How do you cover a long, greasy stretch of protein surface while also satisfying the positive charges and exposed backbone along its edges? That is the problem posed by our target, a Mut7-C RNAse domain-containing protein from Syntrophobacteraceae.

Here is the target: METRARFFVDRMLGKVAKYLRILGYDACYGSIETTSQVQALRKEGYIVITGNTRWRHVPGVFYCEATRWHEQCQKLVNAGLVRLEEIDPFSRCLRCNRALEDVAREEVAGRVPEFVYATAPSFSRCPVCGRVYWPGSHLDKMTENFQQIMGWNLEDAGKRRKA

And here is our starting minibinder, 67 residues long: SEAEMILRLGRAFMEEEERRERRARERGEDDDDEEEEDNEEYLNYLRHGAIYFIAYLLLQRYLQQQQ

The binder lays its third helix along the site, with support from its first helix. Every structure and binding effect here is a computed estimate, still to be checked at the bench. We compare each design with the best so far, the reference, beginning with this starting sequence.

## Design 1: M14W+E21K+R47H

Our first mutant is M14W+E21K+R47H, and its predicted binding is greatly diminished. In the reference's first helix, M14 rests on the target's W69 and H70, and E21 pairs with target K15. In the third, R47 lies against target I22, F90 and Y133 and hydrogen-bonds to the W134 backbone. The mutant cannot be placed reliably on the target, so we cannot tell which disturbance matters most.

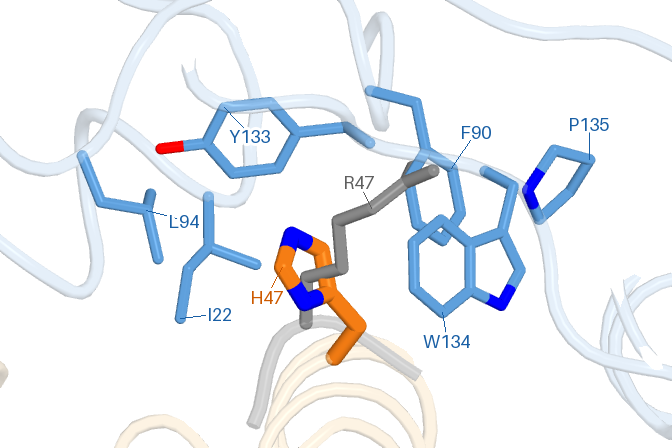
R47H beside target I22, F90, Y133 and W134, with the old side chain gray, the new one orange and target residues blue. These views use one predicted model apiece and draw its polar contacts as dashes; the discussion ignores those that don't recur across predictions.

## Design 2: L43D

L43D renders the binder stickier toward the target, as modelled. This third-helix leucine touches target L94 and Y133. Aspartate keeps those contacts, hydrogen-bonds to Y133, and forms salt bridges with target K18 and R131. The likely lesson is that a position flanked by positive charges can use an acid, even with greasy neighbours. We carry L43D forward.

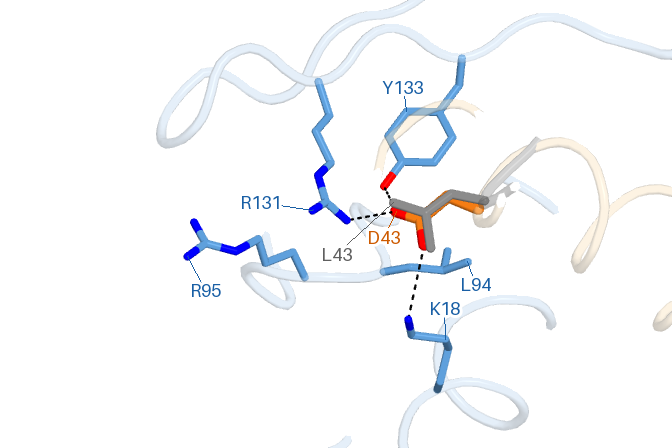
L43D among target K18, L94, R131 and Y133.

## Design 3: E17F+E40D+R47Q

With E17F+E40D+R47Q, the binder is expected to bind far less avidly. In the reference, binder E17 touches target W69, binder E40 reaches target R111 and the V132 backbone, and binder R47 lies against target I22, F90 and Y133. Shortening the last two side chains might put their partners out of reach, but we have no trustworthy structure of the new complex to check.

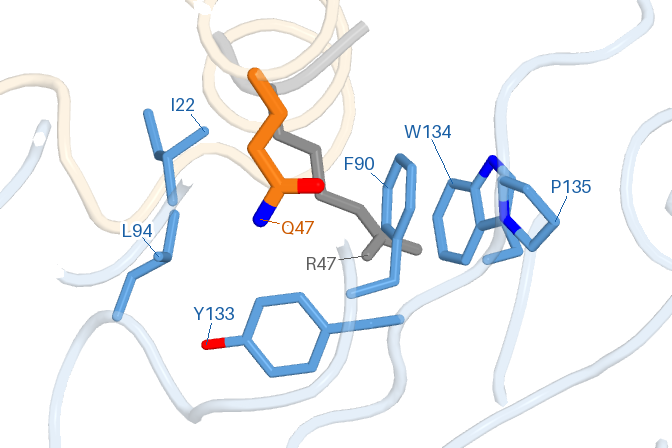
R47Q near target I22, F90, Y133 and W134.

## Design 4: R47M

The predicted outcome of R47M is no real change in binding. Methionine gives up arginine's hydrogen bonds to the backbone of target F90 and W134, but still lies against I22, F90 and Y133 and adds L94. Nonpolar contact seems to repay the lost bonds, so a positive charge looks dispensable here. The reference keeps arginine.

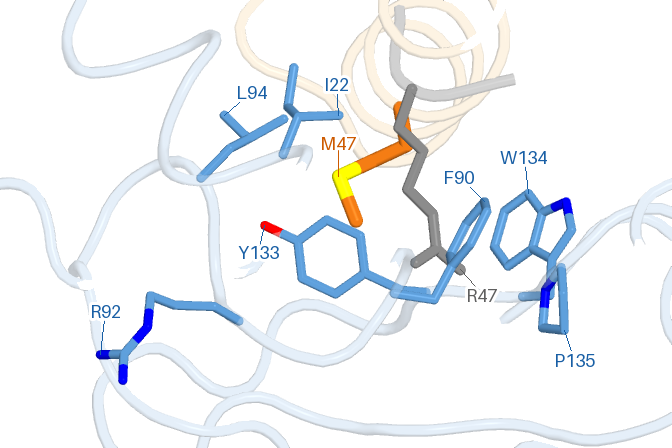
R47M with target I22, F90, L94, Y133 and W134.

## Design 5: M5E+R47M+L58M

In mutant M5E+R47M+L58M, computed binding is enhanced. Binder position 5 has no lasting target contact before or after, and M47 sits as we just saw. Farther along the third helix, M58 keeps target V77 and trades M150 for V82 and F146. The whole binder shifts, bringing its H48 against target F90 and W134.

Since R47M alone is neutral, a flexible methionine at 58 is a tempting explanation, but we cannot separate the swaps. All three enter the reference.

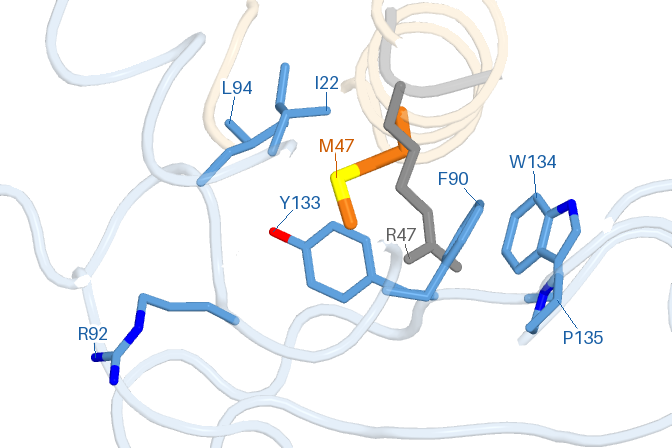
R47M in this design, beside target I22, F90, L94 and Y133.

## Design 6: E17D+E18M+Q60P

E17D+E18M+Q60P makes the modelled binder far less sticky. Its D17 gains a salt bridge to target K15 and hydrogen bonds to Y19 and W69, while its M18 loses glutamate's hydrogen bonds to target W69 and H70. Binder position 60 hardly meets the target, but proline lacks the backbone hydrogen a helix needs. Distortion of the third helix could explain why binder F53, L57 and M58 all lose contacts.

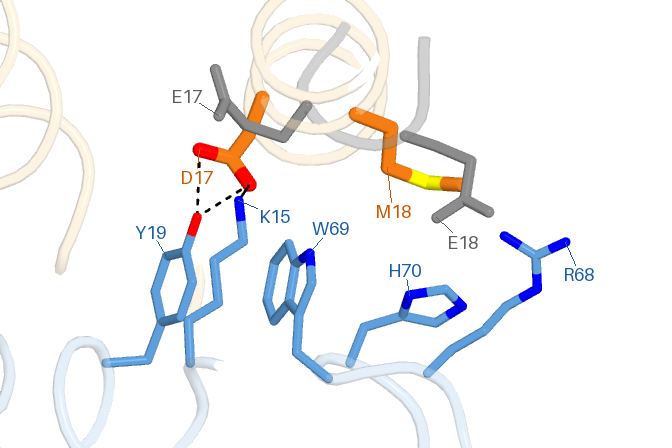
E17D and E18M facing target K15, Y19, R68, W69 and H70.

## Design 7: E18D+A50L+R61Q

With E18D+A50L+R61Q, the prediction is that the binder binds much as before. Its A50 touches target Y19 and I22, and leucine extends to L23. Binder D18 exchanges hydrogen bonds to target W69 and H70 for a salt bridge with R68, while Q61 loses arginine's bond to the target's V77 backbone. Gains and losses may cancel, and the reference stands.

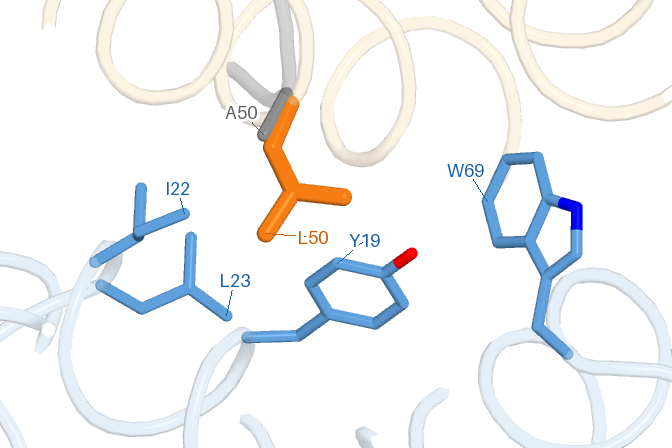
A50L next to target Y19, I22, L23 and W69.

## Design 8: E2L+D38I

The computed outcome of E2L+D38I is essentially unchanged binding. Both original acids only graze the target. Now L2, at the binder's tip, settles on target I149, and I38, in the loop before the third helix, leans on target R131. These peripheral contacts apparently add little, and neither swap is kept.

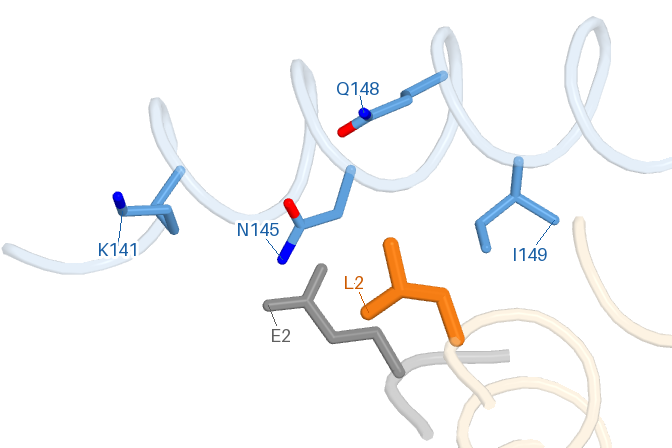
E2L near target N145, Q148 and I149.

## Design 9: E36R

For mutant E36R, predicted binding is preserved. In the binder's second helix, E36 touches target R95 and bonds through its own backbone to target R131. Arginine holds on to neither, plausibly because like charges keep apart. Those contacts seem expendable, and the reference is unchanged.

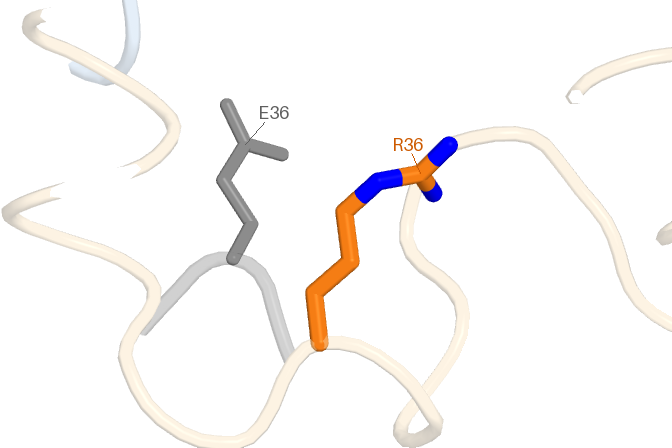
E36R, with the old binder overlaid on the new pose and no target residue near enough to draw.

## Design 10: E36D+L46V

E36D+L46V leaves the binder no more or less sticky in the prediction. The shorter D36 only brushes target R95. On the binder's third helix, L46 skims target K18, Y19, I22 and L94, and valine skims just K18 and I22. There is probably little packing to lose, and we keep neither swap.

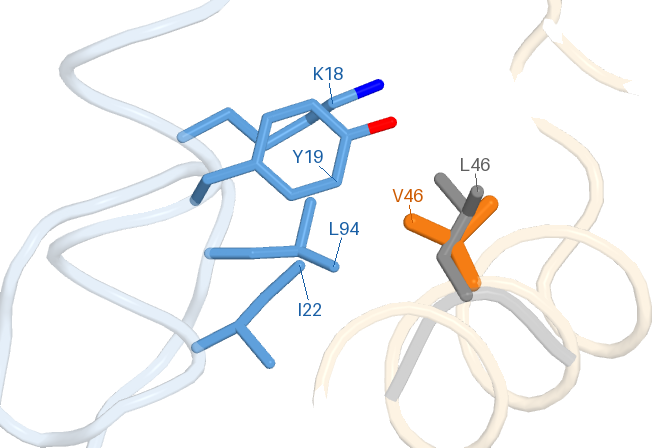
L46V beside target K18, Y19, I22 and L94.

## Design 11: E36Q+R61E

With E36Q+R61E, we expect the binder to bind about as before. Its Q36 retains only a glancing contact with target R95. Near the end of the third helix, E61 still touches target N78 but loses the bond to the V77 backbone. Even a charge reversal is tolerated, suggesting that this bond carries little weight. The reference stays.

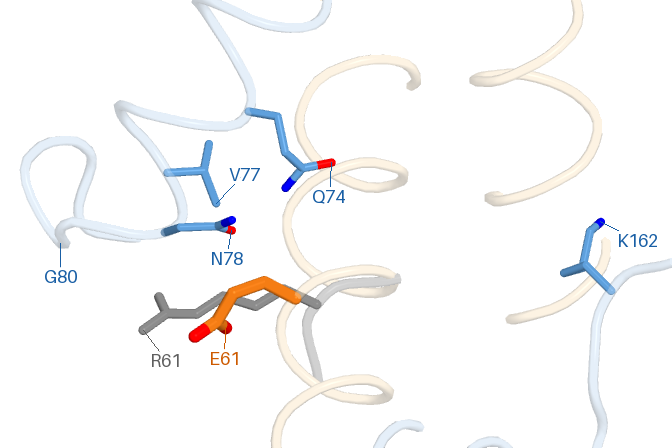
R61E near target Q74, V77 and N78.

## Design 12: A3Y+E17K+Y52E

The predicted outcome of A3Y+E17K+Y52E is a loss of binding. Binder Y3 makes firmer contact with target I149. Binder K17 still touches target W69, but brings a positive charge close to K15. And binder E52 sets an acid against target M142, where an aromatic ring used to lie. Repulsion and the cost of shielding a charge from water are both plausible causes.

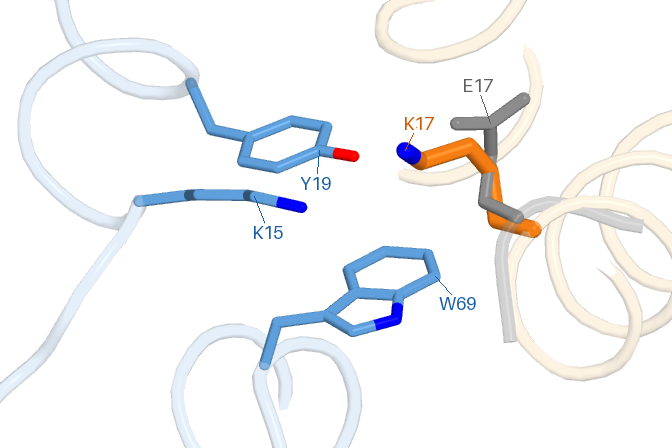
E17K facing target K15, Y19 and W69.

## Design 13: D31Y+M47Q+Q60M

In mutant D31Y+M47Q+Q60M, computed binding is diminished. Binder positions 31 and 60 have little or no target contact either way, which points us toward 47. Glutamine there bonds to the target's F90 backbone but lets go of Y133. Both arginine and methionine reach that ring, so reach and nonpolar surface may be what counts, although this swap is not tested alone.

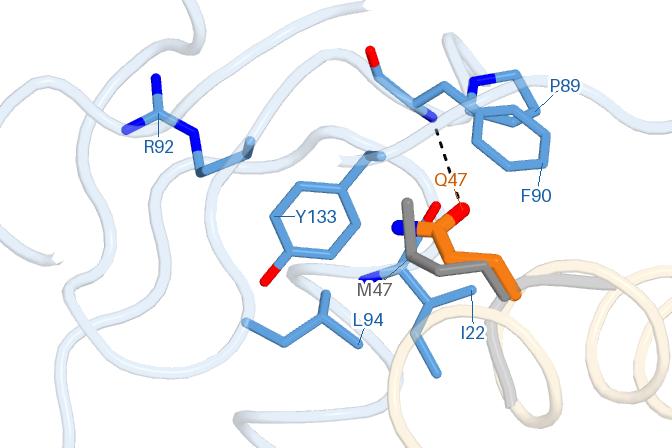
M47Q among target I22, F90, L94 and Y133.

## Design 14: F13I+E36L

F13I+E36L renders the modelled binder less sticky. The first helix's F13 rests on target Y19, whereas the smaller isoleucine finds no stable partner. Binder L36 loses touch with target R95 and R131. Because other swaps at 36 shed contacts harmlessly, the missing aromatic ring is the likelier cause.

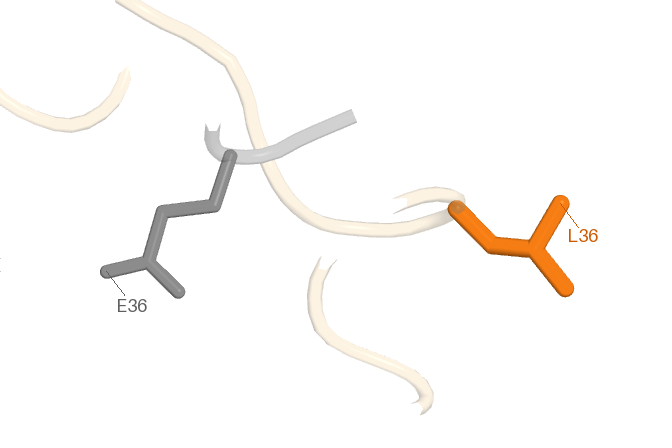
E36L, with the old binder superimposed on the new pose and no target residue within drawing range.

## Design 15: E37Q+D43Y

With E37Q+D43Y, the binder is predicted to bind less avidly. Its Y43 still touches target L94 and R131 but cannot form aspartate's salt bridge, and loop residue 37 loses its backbone bond to that same arginine. Binder H48 also disengages from target W134. This fits the preference for an acid at 43 that we saw earlier, though E37Q may contribute.

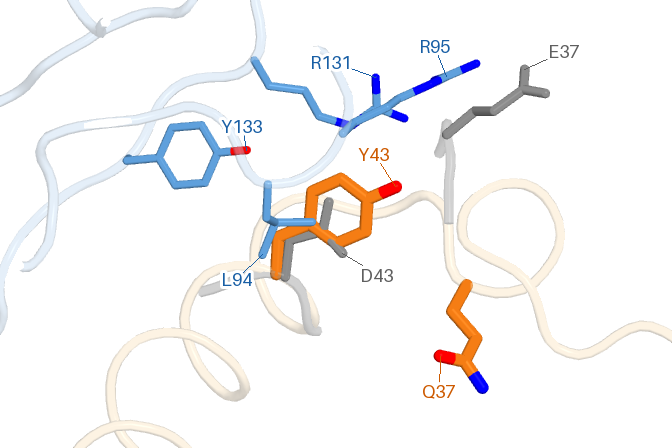
D43Y and E37Q with target L94, R95, R131 and Y133.

## Design 16: A50F+A55M

The computed outcome of A50F+A55M is a gain in binding. Both swaps lie midway along the third helix. Where alanine 50 touches only target Y19 and I22, phenylalanine also reaches L23, W69 and C73. Binder M55, like the alanine before it, meets target F146, and binder F13 moves from target Y19 to W69.

The new ring probably fills spare hydrophobic space, going farther than leucine does in design 7, but M55 may share the credit. Both swaps join the reference.

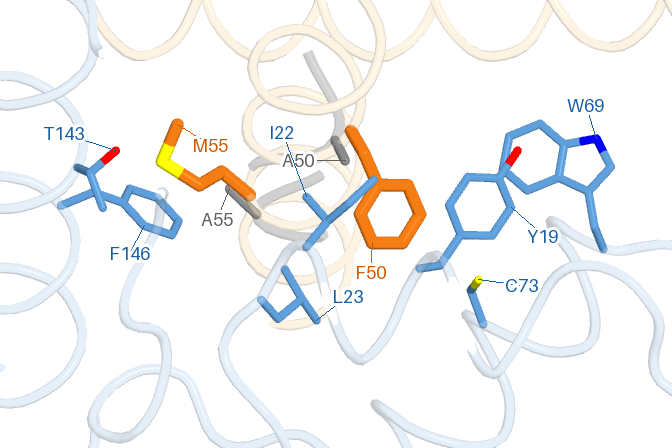
A50F and A55M against target Y19, I22, L23, W69, C73 and F146.

## Design 17: D32A

For mutant D32A, predicted binding is preserved. This second-helix aspartate only grazes target Y29, and alanine makes no persistent contact. The acid appears to do little at the interface, and the reference stands.

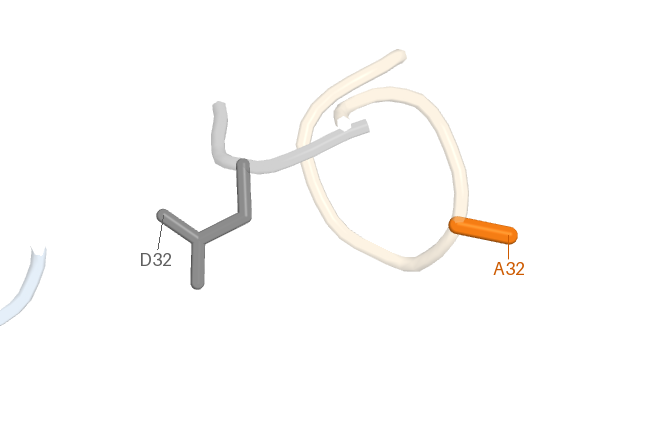
D32A, with the old binder laid over the new pose and no target residue close enough to show.

## Design 18: I51Y

I51Y makes the binder neither more nor less sticky, as computed. Isoleucine, on the third helix, contacts target I22, P89 and L139. Tyrosine trades I22 for I87 and hydrogen-bonds to target T143. There is room for the ring, but exchanging one good fit for another seems to earn nothing, so isoleucine stays.

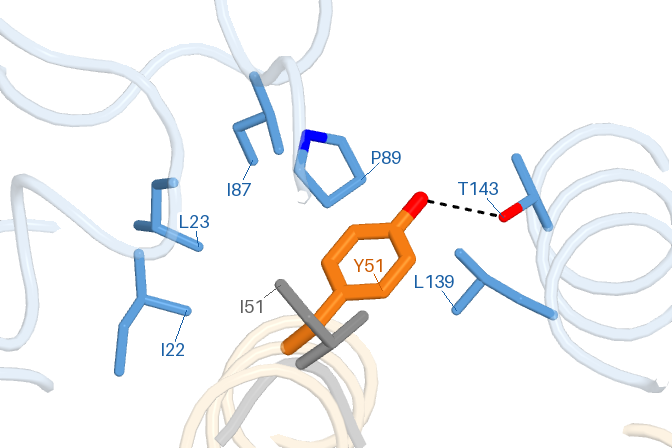
I51Y among target I22, I87, P89, L139 and T143.

## Design 19: E18D+M47R+M58L

With E18D+M47R+M58L, the binder is expected to bind far less avidly. Its D18 keeps the salt bridge to target R68 but loses W69 and H70. Its R47 regains the bond to the target's W134 backbone while giving up L94 and Y133. Its L58 holds target V77, L84 and F146 but misses V82, R83 and I87.

Earlier designs tolerate aspartate at 18 and either residue at 47, which casts suspicion on M58L. Still, the surroundings have changed, and the losses may compound. We keep the reference.

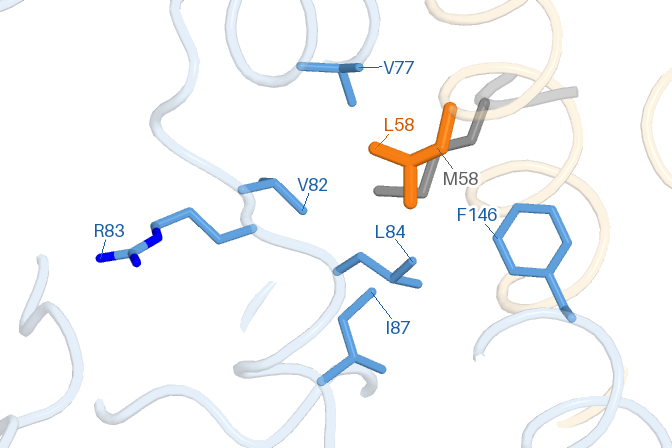
M58L surrounded by target V77, V82, R83, L84, I87 and F146.

## What this target wants

The best overall is design 16, which carries M5E+L43D+R47M+A50F+A55M+L58M and is predicted to bind far better than the start, with a confidently modelled interface.

Here is its sequence: SEAEEILRLGRAFMEEEERRERRARERGEDDDDEEEEDNEEYDNYLMHGFIYFIMYLMLQRYLQQQQ

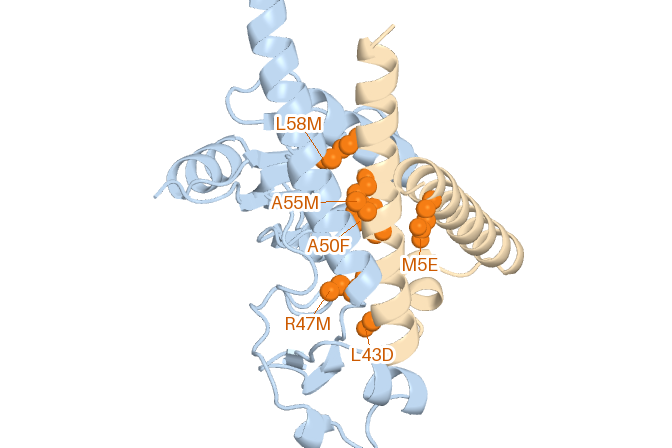
The whole final complex, with the target pale blue, the binder pale orange and side chains that differ from the start as orange spheres.

The predictions favor a third helix that begins polar and turns hydrophobic. At its start, binder E40 and D43 pair with target R111 and R131, while binder N44 and H48 bond to the target backbone around W134. The acid at 43 is our clearest lesson, since its predicted gain comes from a single swap.

Farther along, they favor a long side chain at binder 47, methionine or arginine, against target I22 and F90. They also favor phenylalanine at 50 and methionines at 55 and 58, though each arrives with other swaps. Position 51 accepts isoleucine or tyrosine. From the first helix, the preferred support is an aromatic ring at 13 and acids facing target K15 and R68.

The designs that fare worse suggest avoiding positive charge near target K15, glutamine or histidine at binder 47, an acid at 52, and proline within the third helix. Swaps at peripheral positions such as 2, 32 and 36 make little difference. Above all, the predictions favor matching the positive rim with acids and filling the hydrophobic space beneath the main helix.